# A nanobody interface on a PTS EIIA domain

The binder covers a helical face and the neighboring loops of its target, a PTS EIIA type-2 domain-containing protein from Lactobacillales. The helical face mixes leucines with small polar side chains, while the loops offer aromatic rings and exposed backbone. All structures here are modelled, and every change in binding is a computed judgment of a variant's interface, not a measurement.

Target sequence: MDFQEKNILLNVAVTSKEELFHVIAHHAYESGIVTNAADTCTAFIEREAQYSTGLQEGFAIPHAKAEPVLEPTVLFIRLEQAIEWETFDDSAVKNVFALMVPKKDEGTVHLQMLSRLATALLEETFIQQIQQSEDKAYLAELIKKEMMGEKII

Starting nanobody: QVQLQESGGGLVQPGSSLRLSCAASGFTGDEIFSHWVRQAPGKGPEWVSIIDKSGSYKNYATSVKGRFSISRDNPSKTLYLQMNSLRPEDSAVYYCARLDVVPNRRGQPHFRLYRGQGTQVTVSS

Predicted complex (target, then binder):
């Protein structure tokens, strides 16, 4: 799985999770990641409705398994303003890792992606570097190194 | 109180085996998966292995595949990592970690990430 500057959206202005899922789905469609924006957005909404994908420390990890998704993909999104999201520590969410998986993949691919995220989010230095940087090139290399390294080989 | 407690680390020679255990207690949420992470001095955490709640899905980092085996005993709420053919580069603090769905203070289900305190593995001649 490749991670480049095109996988990073900064200063995203939304006021709700649903608005964010529309932005994610539209970006994924325009980038050729998915073949249908509306179906992708619906998949994010339906998955979030099962239980919140909010985590802690201002992070959320929304994910969708959907027919329009061509390849497993991770996007990093920094919101302009933190938004309400049900989280463990009641933190408002500003940093989002959005995961998209083709429906045809086995149900275990999203577990592998989630565990890679969980491993990276155990390191306080990684969290601080993510939170403090506005440089897409730096963020892409940081996320690629910490989340895609040994797990991809 | 929620706790993950690792044990079974130690100082061993190259080629030796060790079995790590991780005892879970006080958990009231729904486990999604458990995994082992290791951290050598001066390095970031390294993902080692994952197991799902049922034990039917397992996967390993390339650096340990074929030498390490993850398993679980759900009645005793214990996670294991069998480490065979240990090498000096396997030296690290090994942590167990898990992702659960738990209620927040308002009773709403959401993700929670837990990590234990770690157990030291040192492989040295």
């Amino acid at each position: 799985m490749d991670f480049q500057e095109k996988n990073i959206l900064l200063n995203v202005a939304v006021t709700s999770k649903e608005e964010l899922f529309h932005v994610i789905a539209h970006h994924a469609y325009e980038s050729g990641i998915v073949t249908n924006a509306a179906d992708t957005c619906t998949a994010f909404i339906e998955r979030e409705a099962q239980y919140s994908t909010g985590l802690q420390e201002g992070f959320a990890i929304p994910h969708a398994k959907a027919e329009p998704v061509l390849e497993p993909t991770v996007l990093f999104i920094r919101l302009e303003q933190a938004i309400e999201w049900e989280t463990f520590d009641d933190s408002a969410v500003k940093n989002v890792f959005a995961l998209m998986v083709p429906k045809k993949d086995e149900g275990t691919v999203h577990l592998q992606m989630l565990s890679r995220l969980a491993t990276a989010l155990l390191e306080e230095t990684f969290i601080q570097q993510i939170q403090q940087s506005e440089d897409k090139a730096y963020l892409a290399e940081l996320i690629k190194k910490e989340m895609m390294g040994e797990k991809i080989i | 109180q929620v706790q993950l407690q690792e044990s079974g680390g130690g100082l061993v020679q190259p080629g030796s085996s060790l079995r790590l255990s991780c005892a879970a207690s006080g958990f009231t949420g729904d486990e999604i998966f458990s995994h082992w992470v290791r951290q050598a001095p001066g390095k970031g955490p390294e993902w080692v292995s994952i197991i799902d709640k049922s034990g039917s899905y397992k996967n390993y980092a390339t650096s340990v595949k074929g030498r390490f085996s993850i398993s679980r005993d759900n009645p005793s709420k214990t996670l294991y990592l069998q480490m065979n053919s240990l090498r000096p580069e396997d030296s690290a603090v090994y942590y167990c970690a898990r992702l659960d769905v738990v209620p927040n203070r308002r009773g709403q289900p959401h993700f929670r990430l837990y990590r234990g305190q770690g157990t030291q593995v040192t492989v040295s001649s």

Residues are numbered sequentially along each chain, not by an antibody scheme. At the start, the binder's CDR1, CDR2 and framework lie along target T108 to E123, while CDR3 reaches the loops carrying target Y51 and F88. Each round mutates the parent, meaning the best design so far, and is compared with it.

## CDR1 and CDR2 on the helical face

Round 1 makes N59I in CDR2, and the variant underperforms in silico. The asparagine only grazes target Q112, whereas isoleucine rests against target T108, L111 and Q112. Elsewhere, binder H35 gains a hydrogen bond to target S115, and binder L113 meets target L55. These added contacts do not explain the decline, and N59 stays.

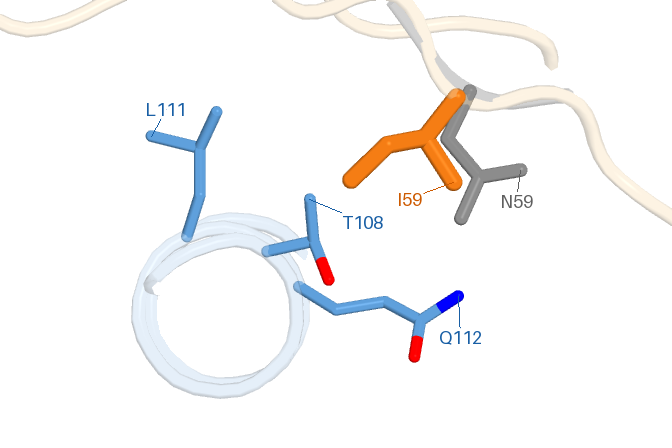
Binder mutation N59I, with the old side chain in gray, the new one in orange, and target T108, L111 and Q112 in blue. Dashes in these pictures mark polar contacts in a single prediction; the discussion ignores those that don't recur across predictions.

In round 2, the CDR1 mutation F33Y is predicted to be severely damaging. Phenylalanine lies against target L114 and S115, but the tyrosine variant cannot be placed reliably, so its contacts are unknown. Tyrosine adds only a hydroxyl, which suggests that this spot has little room for extra bulk or buried polarity.

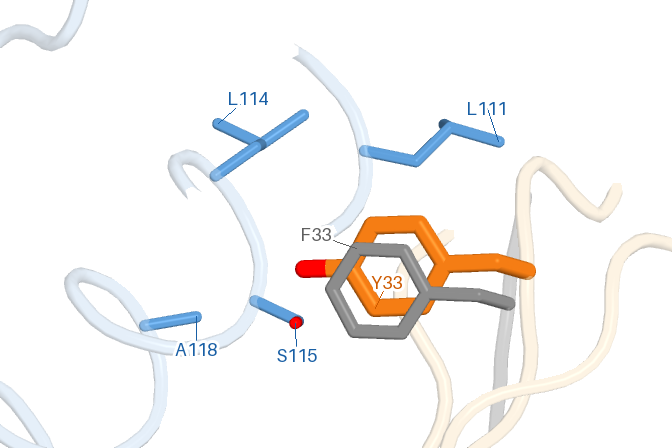
Binder F33Y beside target L111, L114, S115 and A118.

Round 3 tries Y57W in CDR2, which is computed to be unfavorable. Either ring contacts target T108 and L111, so the larger indole finds no new partner. Meanwhile, CDR3 loses the hydrogen bonds from binder H110 to the backbone of target F88 and between the backbones of binder F111 and target G54. The bulkier ring may shift how the whole nanobody sits.

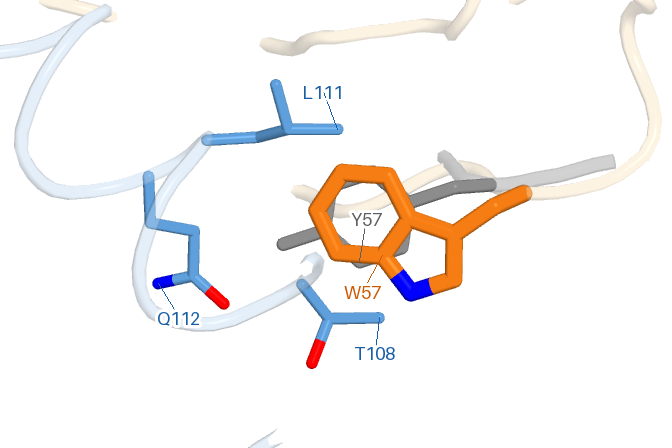
Binder Y57W with target T108, L111 and Q112.

With H35Q in CDR1, round 4 outperforms the parent in silico. Histidine leans on target S115, while glutamine hydrogen-bonds to target S115 and T119. Its flexible amide can both donate and accept, which plausibly suits these hydroxyls on neighboring turns of the helix. Binder Y57 also gains a hydrogen bond to target Q112. H35Q is carried forward.

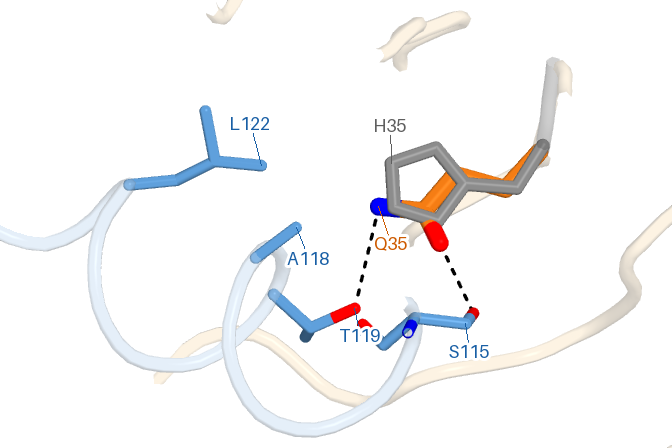
Binder H35Q facing target S115, A118, T119 and L122.

## The CDR2 edge and the patch around target Y51

Round 5 combines I50L in CDR2 with F111Y in CDR3, and the pair is predicted to be tolerated, with no net gain. Binder L50 keeps isoleucine's contacts with target L111 and S115 and adds target Q112. Binder Y111 stays against target Y51, T53, I61 and H63, gives up target L55, and hydrogen-bonds to target R47 and H63. The new bonds may only repay the cost of taking a hydroxyl out of water, although the mutations are not tested separately. Neither is kept.

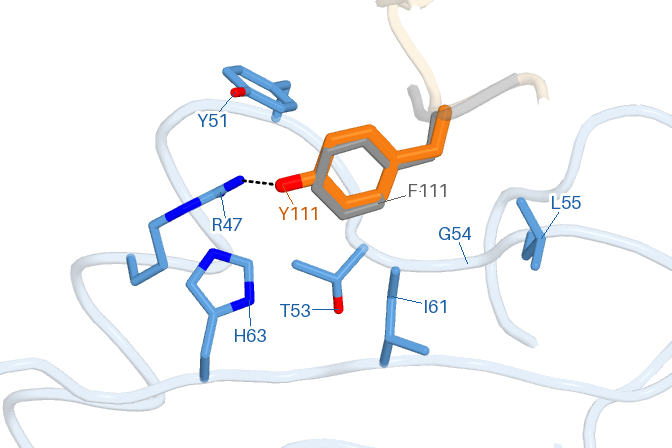
Binder F111Y among target R47, Y51, T53, L55, I61 and H63.

D52V, the CDR2 mutation of round 6, is computed to be unfavorable. Aspartate and valine each just brush target L111, so direct contacts offer no explanation. Possibly the binder's own loop prefers a polar residue here to a branched hydrophobic one.

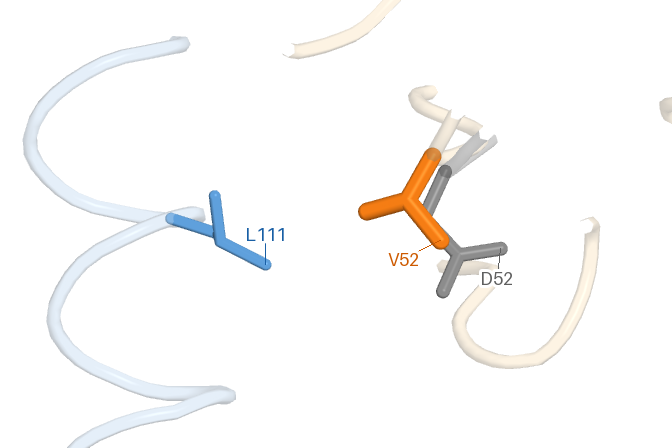
Binder D52V near target L111.

Round 7 introduces N59R in CDR2 and underperforms in silico. Arginine lies against target Q112, which asparagine hardly reaches, and binder Y57 gains a hydrogen bond to the backbone of target T108. As with isoleucine, more contact brings no predicted benefit. A compact, neutral polar side chain may simply fit this edge better, and the parent retains it.

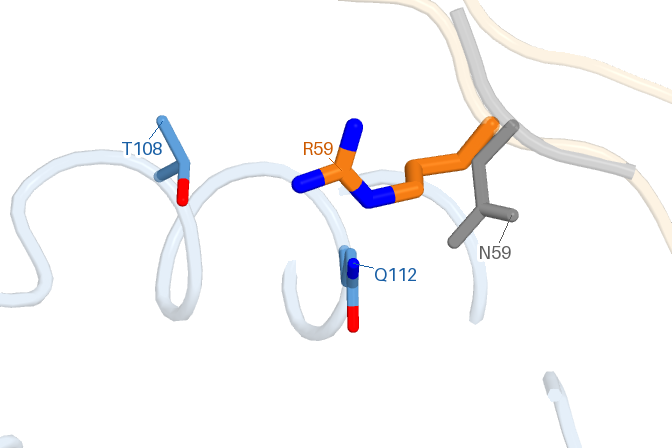
Binder N59R with target T108 and Q112.

Round 8 pairs P109Q with F111L, both in CDR3, and together they are predicted to be advantageous. Binder Q109 keeps proline's contact with target Y51 and its backbone hydrogen bond to target S52. Binder L111 still touches target Y51, T53 and I61, but no longer target L55 or H63. It also restores the backbone hydrogen bond to target G54, present at the start but missing in the parent, while binder Y57 loses its bond to target Q112.

A smaller hydrophobic side chain, or release from proline's rigid ring, may let the backbones pair more comfortably. Neither mutation can be credited alone, and both enter the parent.

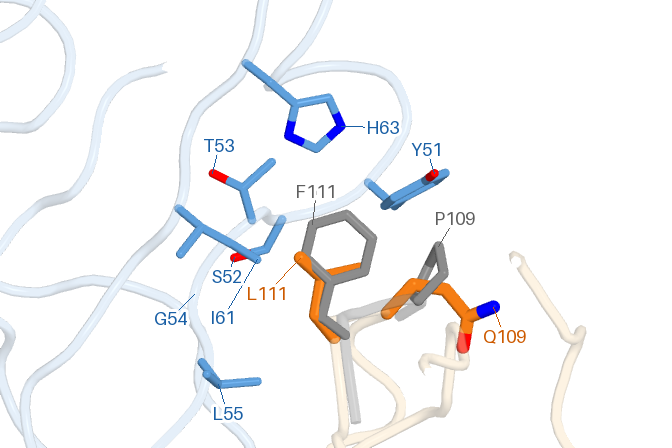
Binder F111L and P109Q against target Y51, S52, T53, G54 and I61.

## The loop around target F88 and the adjoining helix

In round 9, N104D in CDR3 is computed to be neutral. Asparagine hydrogen-bonds to the backbone of target T87, whereas aspartate, which lacks the amide donor, holds no lasting contact with the target. That bond appears dispensable in this parent, which stays unchanged.

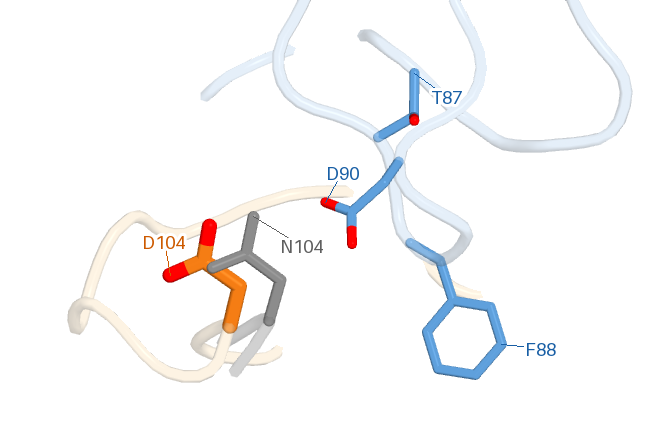
Binder N104D near target T87, F88 and D90.

Round 10 places H110V in CDR3, and the result is computed to be favorable. Histidine touches target T87 and F88 and hydrogen-bonds to the latter's backbone. Valine gives up that bond but sits against target E86, T87 and F88, and binder V102 and N104 also settle onto target F88. A compact side chain that favors extended backbone may help CDR3 close around the ring. H110V joins the parent.

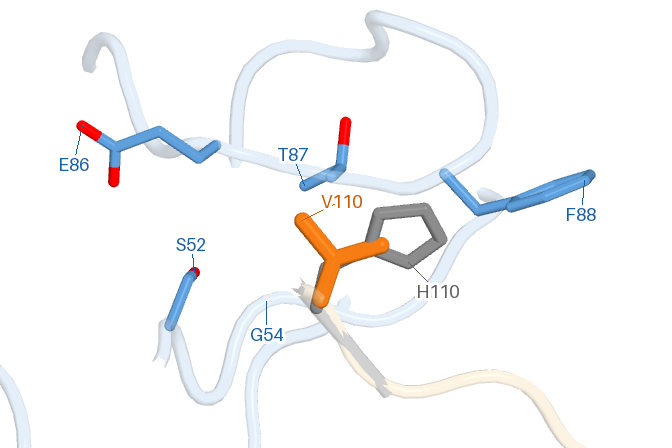
Binder H110V with target E86, T87 and F88.

Round 11 makes F33W in CDR1 and N104H in CDR3, and the variant underperforms by a wide margin in silico. Tryptophan keeps target L114 and S115 but loses the parent's contact with target A118. Histidine preserves asparagine's contacts with target T87 and F88 and adds a hydrogen bond to target D90. Elsewhere, binder R106 loses its salt bridge to target D90, binder L111 its backbone bond to target G54, and binder L113 its contact with target L121. Given F33Y, crowding at binder position 33 is the likelier cause, but N104H cannot be excluded.

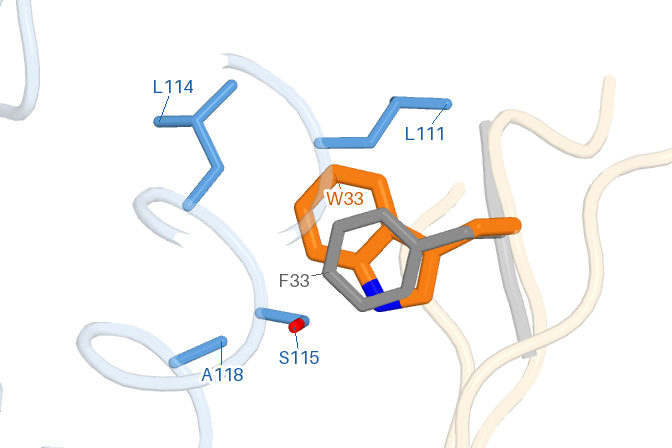
Binder F33W beside target L111, L114, S115 and A118.

## The helix hydroxyls and the interface rim

Round 12 couples the CDR1 reversion Q35H with D52N in CDR2, and it performs about like the parent in silico. Binder Q35 at this stage hydrogen-bonds only to target T119. Histidine keeps that bond and rests on target S115, A118 and T119, while binder position 52 remains at the fringe of target L111. Binder F33 loses target A118, and binder L113 loses target L121 and L122, so gains and losses may cancel. Neither mutation is adopted.

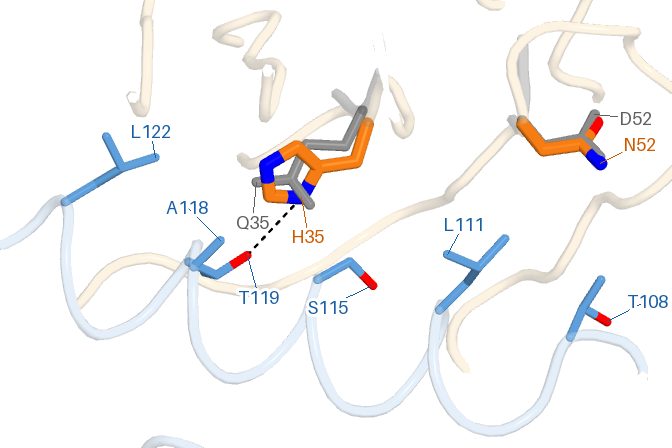
Binder Q35H and D52N with target L111, S115, A118, T119 and L122.

D30T in CDR1, tried in round 13, is predicted to be tolerated without benefit. Neither side chain engages the target consistently. The salt bridge between binder R105 and target D90 disappears, hinting that it contributes little. The parent keeps D30.

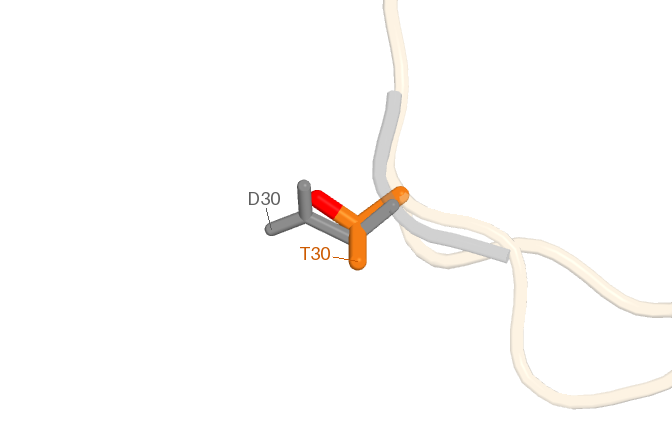
Binder D30T, with no target residue close enough to be drawn.

Round 14 makes Q108H in CDR3 and leaves predicted binding essentially unchanged. Histidine lies against target E86 just as glutamine does, so this contact seems to accept either polar side chain. Binder Q108 remains.

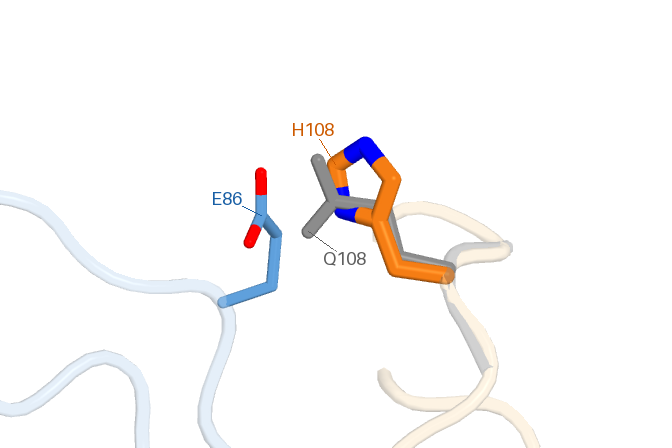
Binder Q108H next to target E86.

In round 15, the CDR3 mutation R105K is computed to make little difference. Arginine forms a salt bridge with target D90, while lysine keeps the charge but finds no regular partner on the target. This again suggests that the bridge is optional, as solvent-exposed ion pairs often are. The mutation is not carried forward.

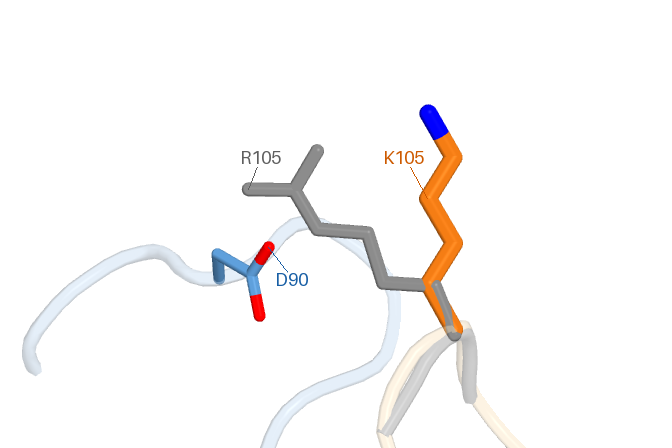
Binder R105K near target D90.

Round 16 tests I50M in CDR2, which roughly matches the parent in silico and does not replace it. Methionine covers target L111 and S115 as isoleucine does, and a hydrogen bond appears between binder T62 and target E150. The position seems to accommodate medium-sized hydrophobic side chains of different shapes.

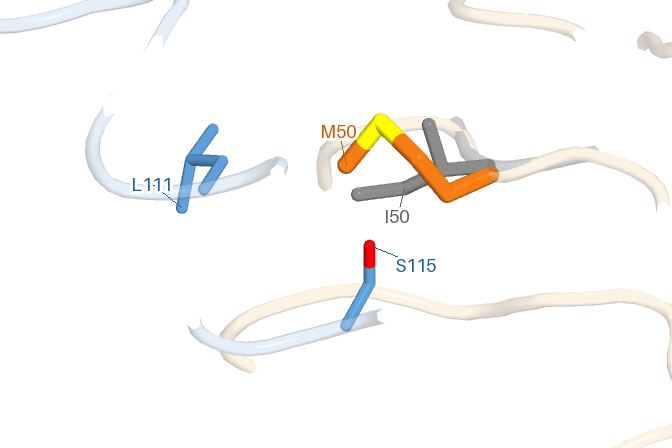
Binder I50M against target L111 and S115.

Round 17 makes D52N alone, which is predicted to be tolerated but no better, so the parent stands. Asparagine, like aspartate, only skims target L111. Set beside D52V, this suggests that polarity or shape matters here more than charge. It also implies that the reversion in round 12 is close to neutral, so glutamine's earlier advantage may depend on the rest of the binder.

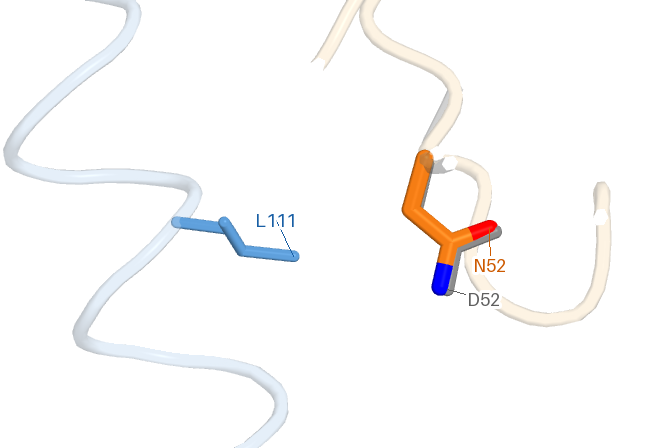
Binder D52N near target L111.

## The whole interface

The best design is the one from round 10, carrying H35Q, P109Q, H110V and F111L. It far outperforms the starting nanobody in silico, and its interface is predicted with confidence.

Final nanobody: QVQLQESGGGLVQPGSSLRLSCAASGFTGDEIFSQWVRQAPGKGPEWVSIIDKSGSYKNYATSVKGRFSISRDNPSKTLYLQMNSLRPEDSAVYYCARLDVVPNRRGQQVLRLYRGQGTQVTVSS

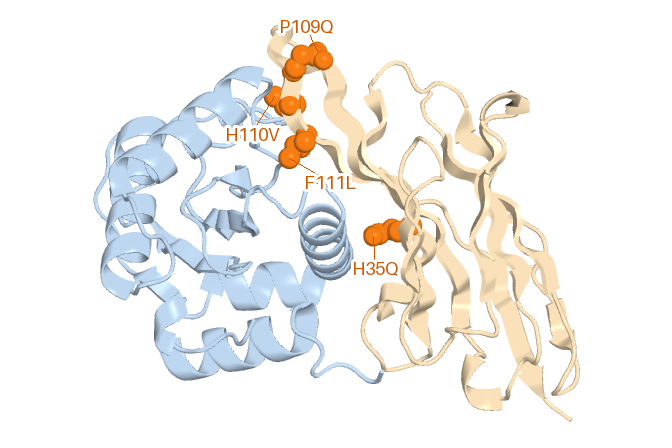
The final complex, with the target in pale blue, the binder in pale orange, and the side chains that differ from the start as orange spheres.

## What this target wants from a binder

On the helical face, the predictions favor closely fitted hydrophobic groups, with polar partners for the hydroxyls. Binder F33 sits on target L114, S115 and A118, binder Y57 covers target T108 and L111, and binder L113 meets target A118, L121 and L122. Binder position 50 takes a medium-sized hydrophobic residue. Hydrogen bonds join binder Q35 to target T119, binder W47 to target S115, and binder N59 to target Q112.

Across the loops, the predictions favor backbone pairing supported by compact aliphatic side chains. Binder Q109 and L111, introduced together, pair with target S52 and G54, and the leucine rests on target Y51, T53 and I61. Binder V110 and its neighbors gather around target F88. Binder positions 30, 104, 105 and 108 accept the single polar substitutions tried, without predicted gain.

The predictions argue against larger rings at binder positions 33 and 57, isoleucine or arginine at 59, and valine at 52. On this surface, added contact alone is a poor guide to better predicted binding.